User: My target is bacterial serine acetyltransferase: MLKLLGVEIPRPVKIGEDFELAHGGFGVVIHPSTTIGNRVKVYPGVTLGRADIFRPVKQSQFEGIVVEDDAILCPGAKILCKEGVLRVGSGSVIGANAVLLESTGVNEIWAGVPARCVGMRDGDI

My starting nanobody is: QLQLVESGGGLVQAGGSMRLSCAASRNIVVMNTGWHRQAPGKQRELVAKIDFKRITYADSVKGRFTISRDNTKNTVYLQMNSLKVEDTAVYYCAAKPGSSTLAYWGQGTQVTVSS

Predicted structure:
Amino acid sequence: MLKLLGVEIPRPVKIGEDFELAHGGFGVVIHPSTTIGNRVKVYPGVTLGRADIFRPVKQSQFEGIVVEDDAILCPGAKILCKEGVLRVGSGSVIGANAVLLESTGVNEIWAGVPARCVGMRDGDI
Amino acid sequence: QLQLVESGGGLVQAGGSMRLSCAASRNIVVMNTGWHRQAPGKQRELVAKIDFKRITYADSVKGRFTISRDNTKNTVYLQMNSLKVEDTAVYYCAAKPGSSTLAYWGQGTQVTVSS
Repeated sequence: MLKLLGVEIPRPVKIGEDFELAHGGFGVVIHPSTTIGNRVKVYPGVTLGRADIFRPVKQSQFEGIVVEDDAILCPGAKILCKEGVLRVGSGSVIGANAVLLESTGVNEIWAGVPARCVGMRDGDI
Repeated sequence: QLQLVESGGGLVQAGGSMRLSCAASRNIVVMNTGWHRQAPGKQRELVAKIDFKRITYADSVKGRFTISRDNTKNTVYLQMNSLKVEDTAVYYCAAKPGSSTLAYWGQGTQVTVSS
């Protein structure tokens, strides 16, 4: 699908193996300083971006976003990094319409606005 | 499982150069990667690491060693220049997810610097 269909993945984004844009990934926006691991699934409406978009880039402490292997970004999740590197930890699930403002651990389930850890994913990925 | 295989070690004269390679069995684009070394009778110490875009070197190797990574080959490199006898050690490649405390390690490659 073309950029006109609401999917934007800039060329600098590095992506591992078996990346999946569920349902065509409509409305997905990914910041160019993003790295995506293996077997990551991203649902429509997900945003990976800076939390400090009101700042000029030269004044930003943002470095990037890393989505680690086996993570699932559920529909409408907003992954917003204030500074440094925000990591969506290996196997973690970011719930629908959640607003994640900090890194997660391994196999965690995060939900809400702002998102908080609400459980662990069953079994190892 | 991730496997890491180091290569490129050996014997080199002081003042010389050597490049170590670490081949990964899977894509490691999201991992923190680095090199450690262990000299006889000493504890393993960090030499260099790549954490996303940040590169860190031990003070003892700054300006002489360069770490790099080729994501298309799943390979991490350590270029070692101006080698000194005290650089003699077994060099280990390491990789880990940033969210984890558990790292994968290679078997190590011996570097011996002769005077």

Where does it sit?

Advisor: It lies across target strands and loops, where a hydrophobic patch around Val66 is bordered by Arg87 and several acidic residues. Numbering each chain sequentially, the binder's Val30 and Phe52 cover the patch, Asn32 and Asp51 meet the arginine, and Gly98 and Ser99 hydrogen-bond to target Glu68. Structures and outcomes are computed rather than measured, with each effect drawn from comparing predicted interfaces.

User: With Asn32→Phe in the binder, is binding tightened or loosened?

Advisor: Greatly loosened, by the look of the prediction. This CDR1 asparagine hydrogen-bonds to target Arg87. The mutant cannot be placed reliably, perhaps because the ring is too bulky here.

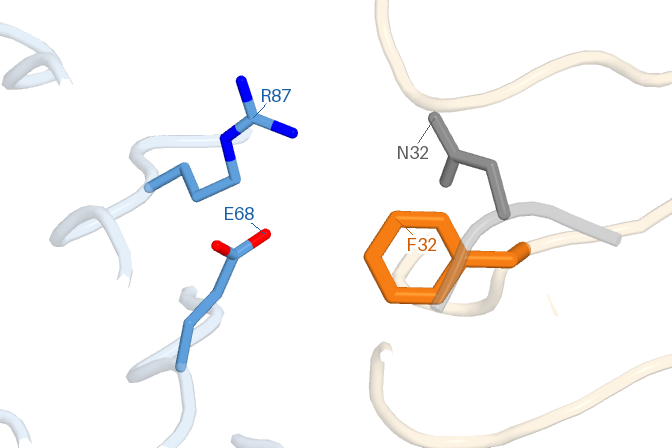
Asn32→Phe, with the old side chain gray, the new one orange, and target Glu68 and Arg87 blue. These views use one predicted model apiece and draw its polar contacts as dashes; the text goes by what most predictions agree on, which may be fewer bonds.

User: Would the nanobody bind better or worse after Ser99→Ile?

Advisor: Far worse, as modelled. In CDR3, Ser99 hydrogen-bonds to target Glu68 and the Ser90 backbone while resting against Gly89. Isoleucine is larger and lacks the hydroxyl, which may explain why no dependable binding mode emerges.

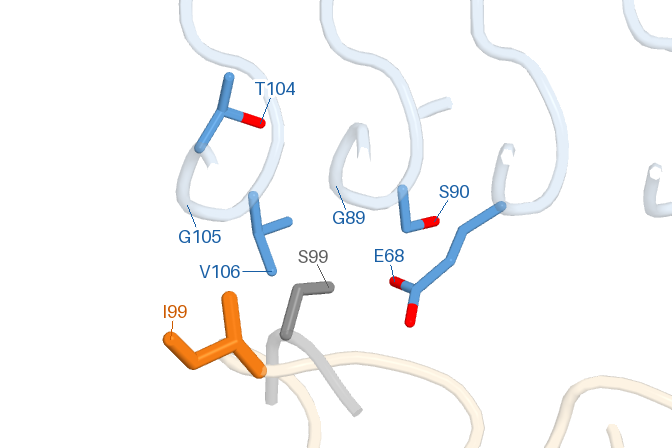
Ser99→Ile overlaid on the parent's pose, near target Glu68, Gly89 and Ser90.

User: What is the expected affinity change for Phe52→Tyr/Arg54→Gln?

Advisor: A large decrease. In the parent's CDR2, Phe52 contacts target Glu63, Gly64, Val66 and Val85, and Arg54 forms a salt bridge with that glutamate. The mutant's placement is uncertain, and neither mutation can be blamed alone.

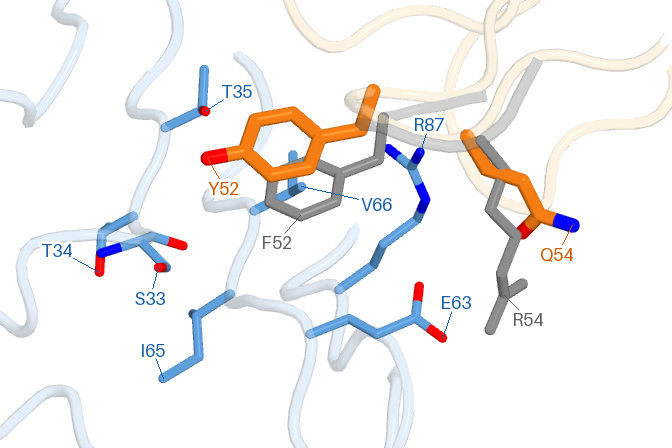
Phe52→Tyr/Arg54→Gln overlaid on the parent's pose, near target Thr35, Glu63 and Val66.

User: Classify the effect of Arg54→Lys on affinity: enhancing, neutral or detrimental?

Advisor: Enhancing, in the prediction. The salt bridge to target Glu63 disappears and lysine finds no lasting partner, so the contacts don't explain the gain. This mutant becomes the parent.

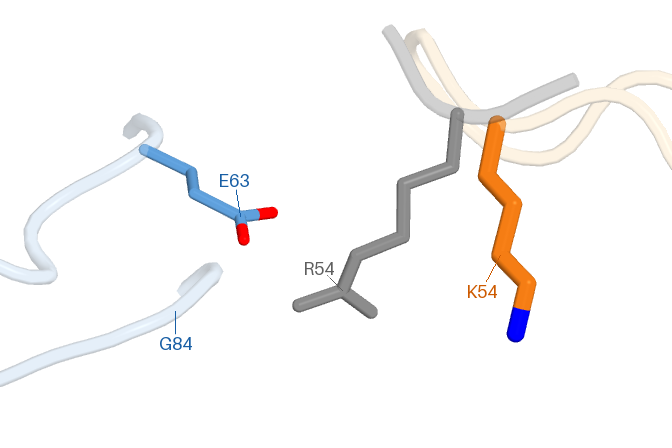
Arg54→Lys beside target Glu63 and Gly84.

User: Is Val30→Ala worth synthesizing if my goal is tighter binding?

Advisor: Yes, likely, as predicted binding is much stronger. Valine in CDR1 presses against target Thr35, Ile36, Gly37 and Val66. Alanine only grazes these, along with Val67, Glu68, Asp69 and Arg87. That broader, lighter contact suggests a smaller side chain lets the loop settle closer. Ala30 joins Lys54 in the parent.

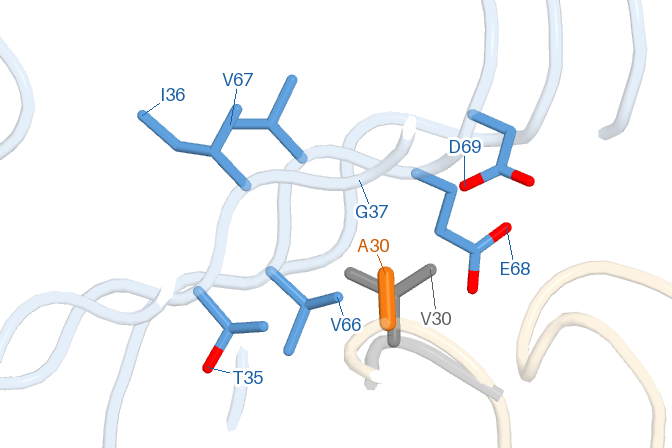
Val30→Ala among target Thr35, Gly37, Val66 and Asp69.

User: Does Ala30→Tyr tighten or loosen binding?

Advisor: It is predicted to loosen it sharply. Alanine's light contacts with the target strands give way to an uncertain pose. A site that prefers alanine to valine probably has no room for tyrosine.

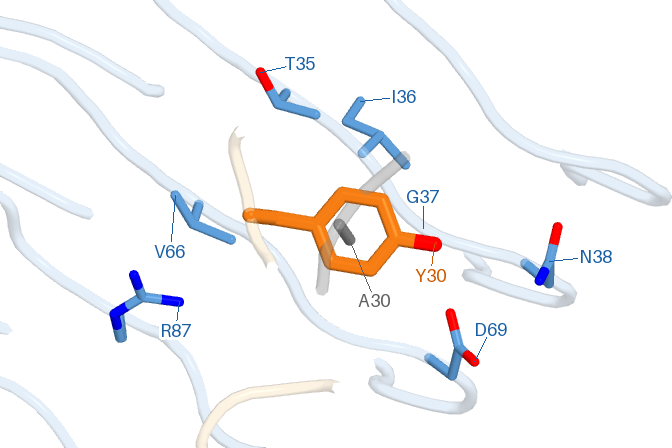
Ala30→Tyr among target Thr35, Gly37, Val66 and Arg87.

User: Would binding be better or worse after Lys96→Arg?

Advisor: Neither, it is expected to be similar. Both side chains are positive, and neither keeps contact with the target from this CDR3 position. The parent retains Lys96.

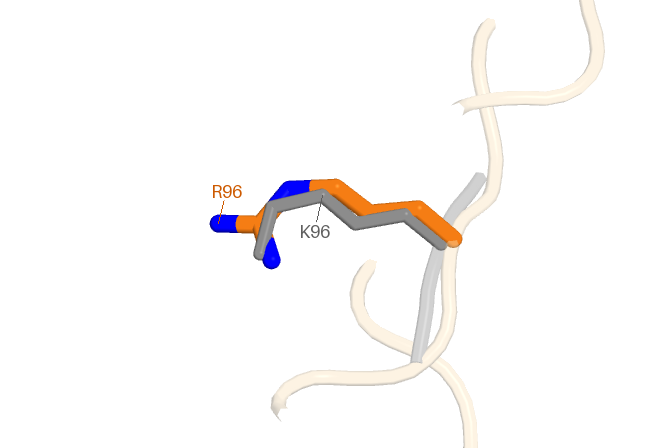
Lys96→Arg, with no target residue close enough to draw.

User: What affinity change is expected for Phe52→His/Pro97→Lys?

Advisor: A steep decrease. The parent's Phe52 covers the hydrophobic patch, and its Pro97 in CDR3 leans on target Ser90. The mutant has no trustworthy pose. Polar histidine may suit the patch poorly, but the lysine could equally be responsible.

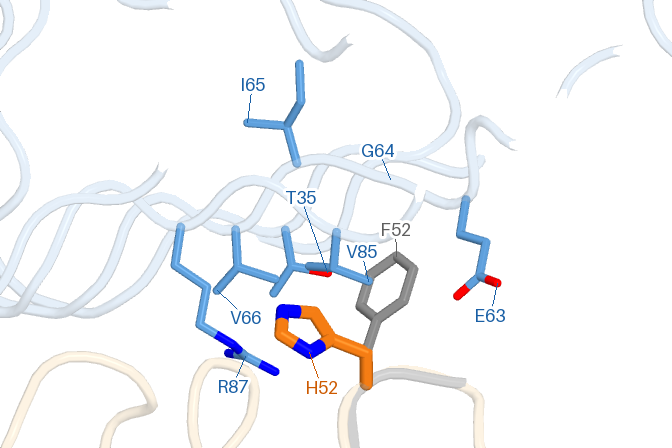
Phe52→His overlaid on the parent's pose, near target Gly64, Val66 and Val85.

User: Is Ser99→His enhancing, neutral or detrimental?

Advisor: Strongly detrimental, as computed. Histidine gives up serine's hydrogen bonds to target Glu68 and Ser90 and lies against target Ser103 instead. A new backbone hydrogen bond from binder Ala30 to target Arg87 apparently cannot compensate.

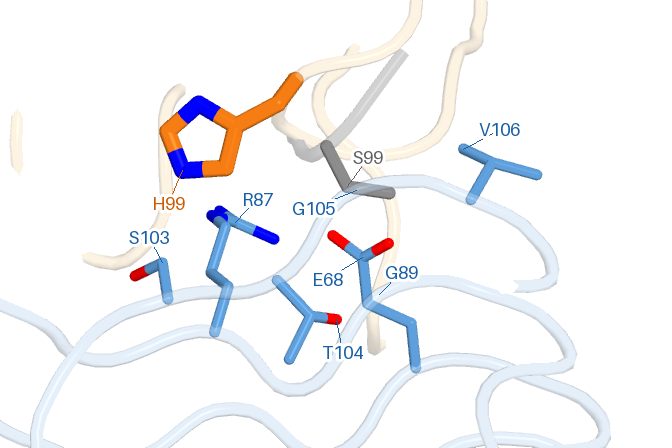
Ser99→His near target Glu68, Gly89 and Ser103.

User: Is Ser100→Asn worth making for tighter binding?

Advisor: No, it is predicted to bind far worse. Either CDR3 residue merely brushes target Val106, so local contacts explain little. Elsewhere, binder Phe52 and Pro97 lose touch with target Glu63 and Ser90 respectively, and binder Gly98 loses its backbone hydrogen bond to target Glu68. The loop may have shifted.

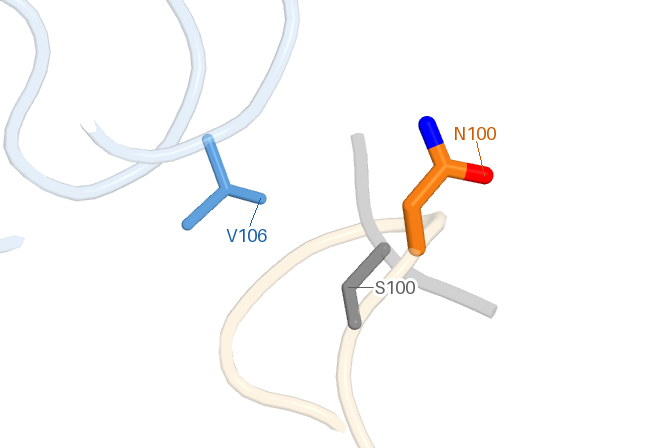
Ser100→Asn beside target Val106.

User: With Asn32→Val/Pro97→Gln, is binding tightened or loosened?

Advisor: Tightened, going by the prediction. Where proline touches only target Ser90, glutamine also reaches Glu68 and hydrogen-bonds to Asp69. Valine trades the hydrogen bond to target Arg87 for a faint contact, and binder Phe52 loses target Glu63. An amide donor plausibly suits that acidic loop, though the two mutations' effects cannot be separated. Both enter the parent.

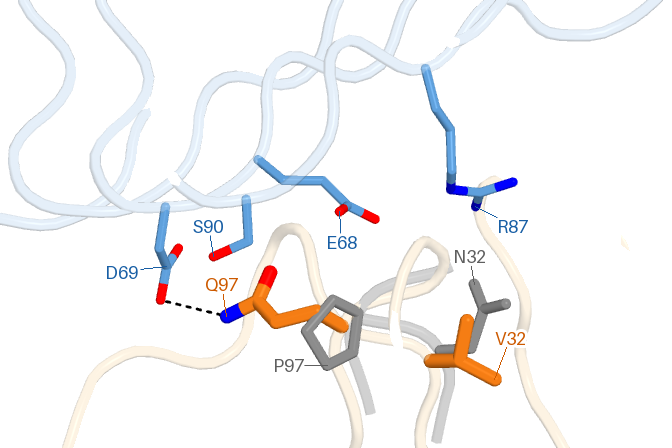
Asn32→Val/Pro97→Gln with target Glu68, Asp69, Arg87 and Ser90.

User: Would it bind better or worse after Asp51→Gln?

Advisor: Much worse, according to the prediction. Asp51 in CDR2 forms a salt bridge with target Arg87. Neutral glutamine cannot match that charge, a likely reason the mutant finds no convincing placement.

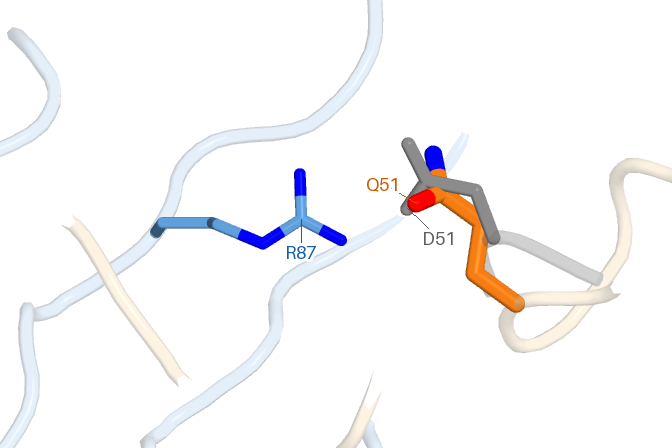
Asp51→Gln overlaid on the parent's pose, beside target Arg87.

User: What is the expected affinity change for Ser99→Tyr?

Advisor: A large decrease. The ring rests on target Arg87 and Ser103, and the hydrogen bonds to target Glu68 and Ser90 are gone. Together with isoleucine and histidine, this suggests the position needs a small polar side chain.

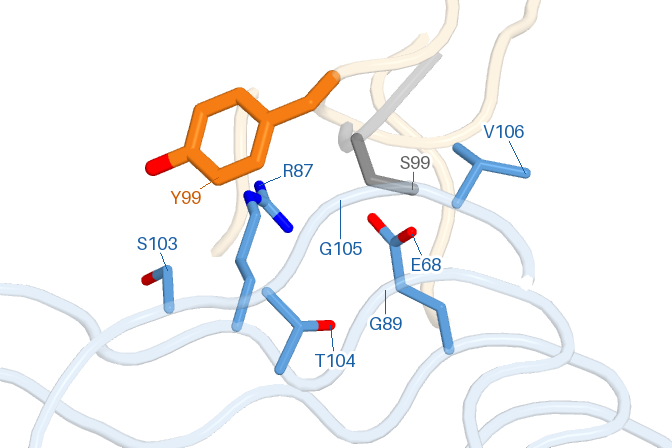
Ser99→Tyr near target Glu68, Arg87 and Ser103.

User: How would you classify Gln97→Ile?

Advisor: Highly detrimental to predicted affinity. Isoleucine still touches target Glu68 and Ser90 but loses Asp69, which supports a role for glutamine's hydrogen bond. Binder Asn27 also loses its contact with target Gly16 and its backbone hydrogen bond to Glu17, while binder Ser99 leaves target Gly89.

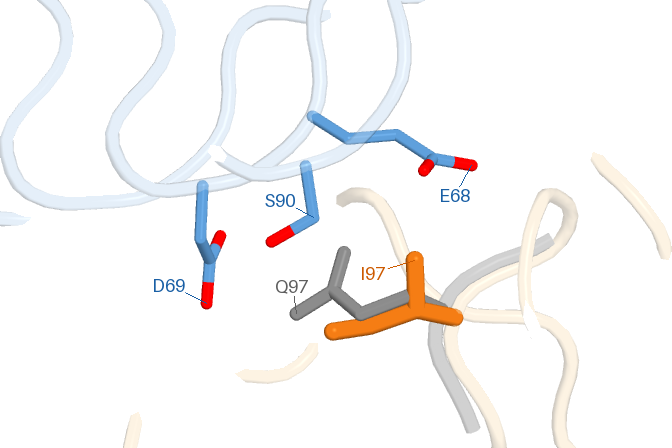
Gln97→Ile with target Glu68, Asp69 and Ser90.

User: Is Lys96→Arg/Gln97→Ser worth synthesizing?

Advisor: No, modelled binding is weaker. Position 96 still has no steady partner. Ser97 hydrogen-bonds to target Glu68 rather than Asp69, and binder Ser99 swaps target Glu68 and Gly89 for a bond to the Thr104 backbone. Since Lys96→Arg alone looks neutral in an earlier parent, the shorter serine is the likelier cause.

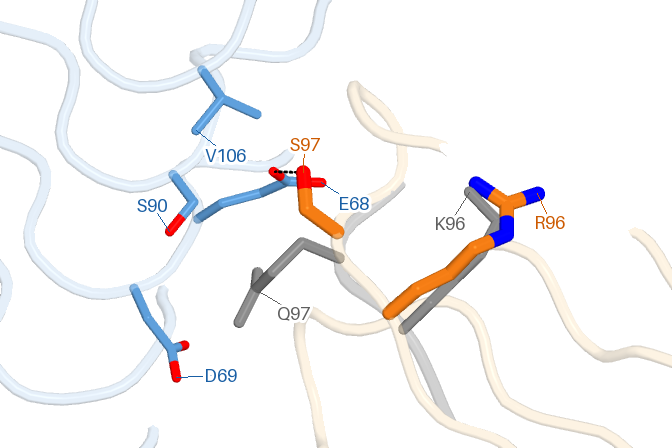
Lys96→Arg/Gln97→Ser with target Glu68, Asp69, Ser90 and Val106.

User: Does Ala30→Gly/Val32→Ile tighten or loosen binding?

Advisor: It loosens it, as predicted. Alanine's light contacts with the strands give way to a glycine backbone hydrogen bond with target Arg87, which isoleucine meets more fully than valine does. Binder Asn27 again loses target Gly16 and its backbone bond to Glu17. Extra flexibility or extra bulk could be displacing CDR1.

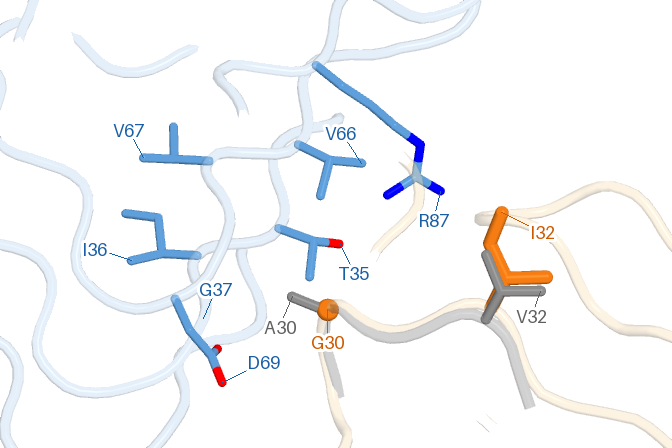
Ala30→Gly/Val32→Ile near target Thr35, Val66 and Arg87.

User: Which design comes out best overall?

Advisor: The one carrying Val30→Ala/Asn32→Val/Arg54→Lys/Pro97→Gln, which is predicted to bind far better than the starting nanobody.

Its sequence is: QLQLVESGGGLVQAGGSMRLSCAASRNIVAMVTGWHRQAPGKQRELVAKIDFKKITYADSVKGRFTISRDNTKNTVYLQMNSLKVEDTAVYYCAAKQGSSTLAYWGQGTQVTVSS

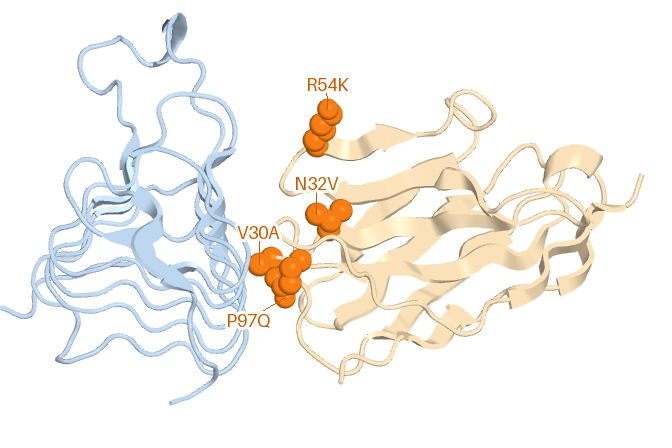
The final complex, with the target pale blue, the binder pale orange, and side chains that differ from the start as orange spheres.

User: What does this target want from a binder?

Advisor: The predictions favor a close fit over the strands, bordered by specific polar contacts. In CDR1, that means a small alanine at 30, with Asn27 bonding to target Glu17 and Asn38, and Val29 resting on target Lys14 and Thr35. Valine is accommodated at 32, at least alongside Gln97. In CDR2, they favor a negative Asp51 opposite target Arg87, a hydrophobic Phe52 over target Val66 and Val85, and lysine over arginine at 54. In CDR3, Gln97, the Gly98 backbone and a small Ser99 supply hydrogen bonds to target Glu68, Asp69 and Ser90.

They disfavor bulk at binder positions 30 and 99, phenylalanine at 32, loss of the charge at 51, a short or nonpolar side chain at 97, and asparagine at 100. More polar rings at 52 also look risky, though that evidence comes only from double mutants.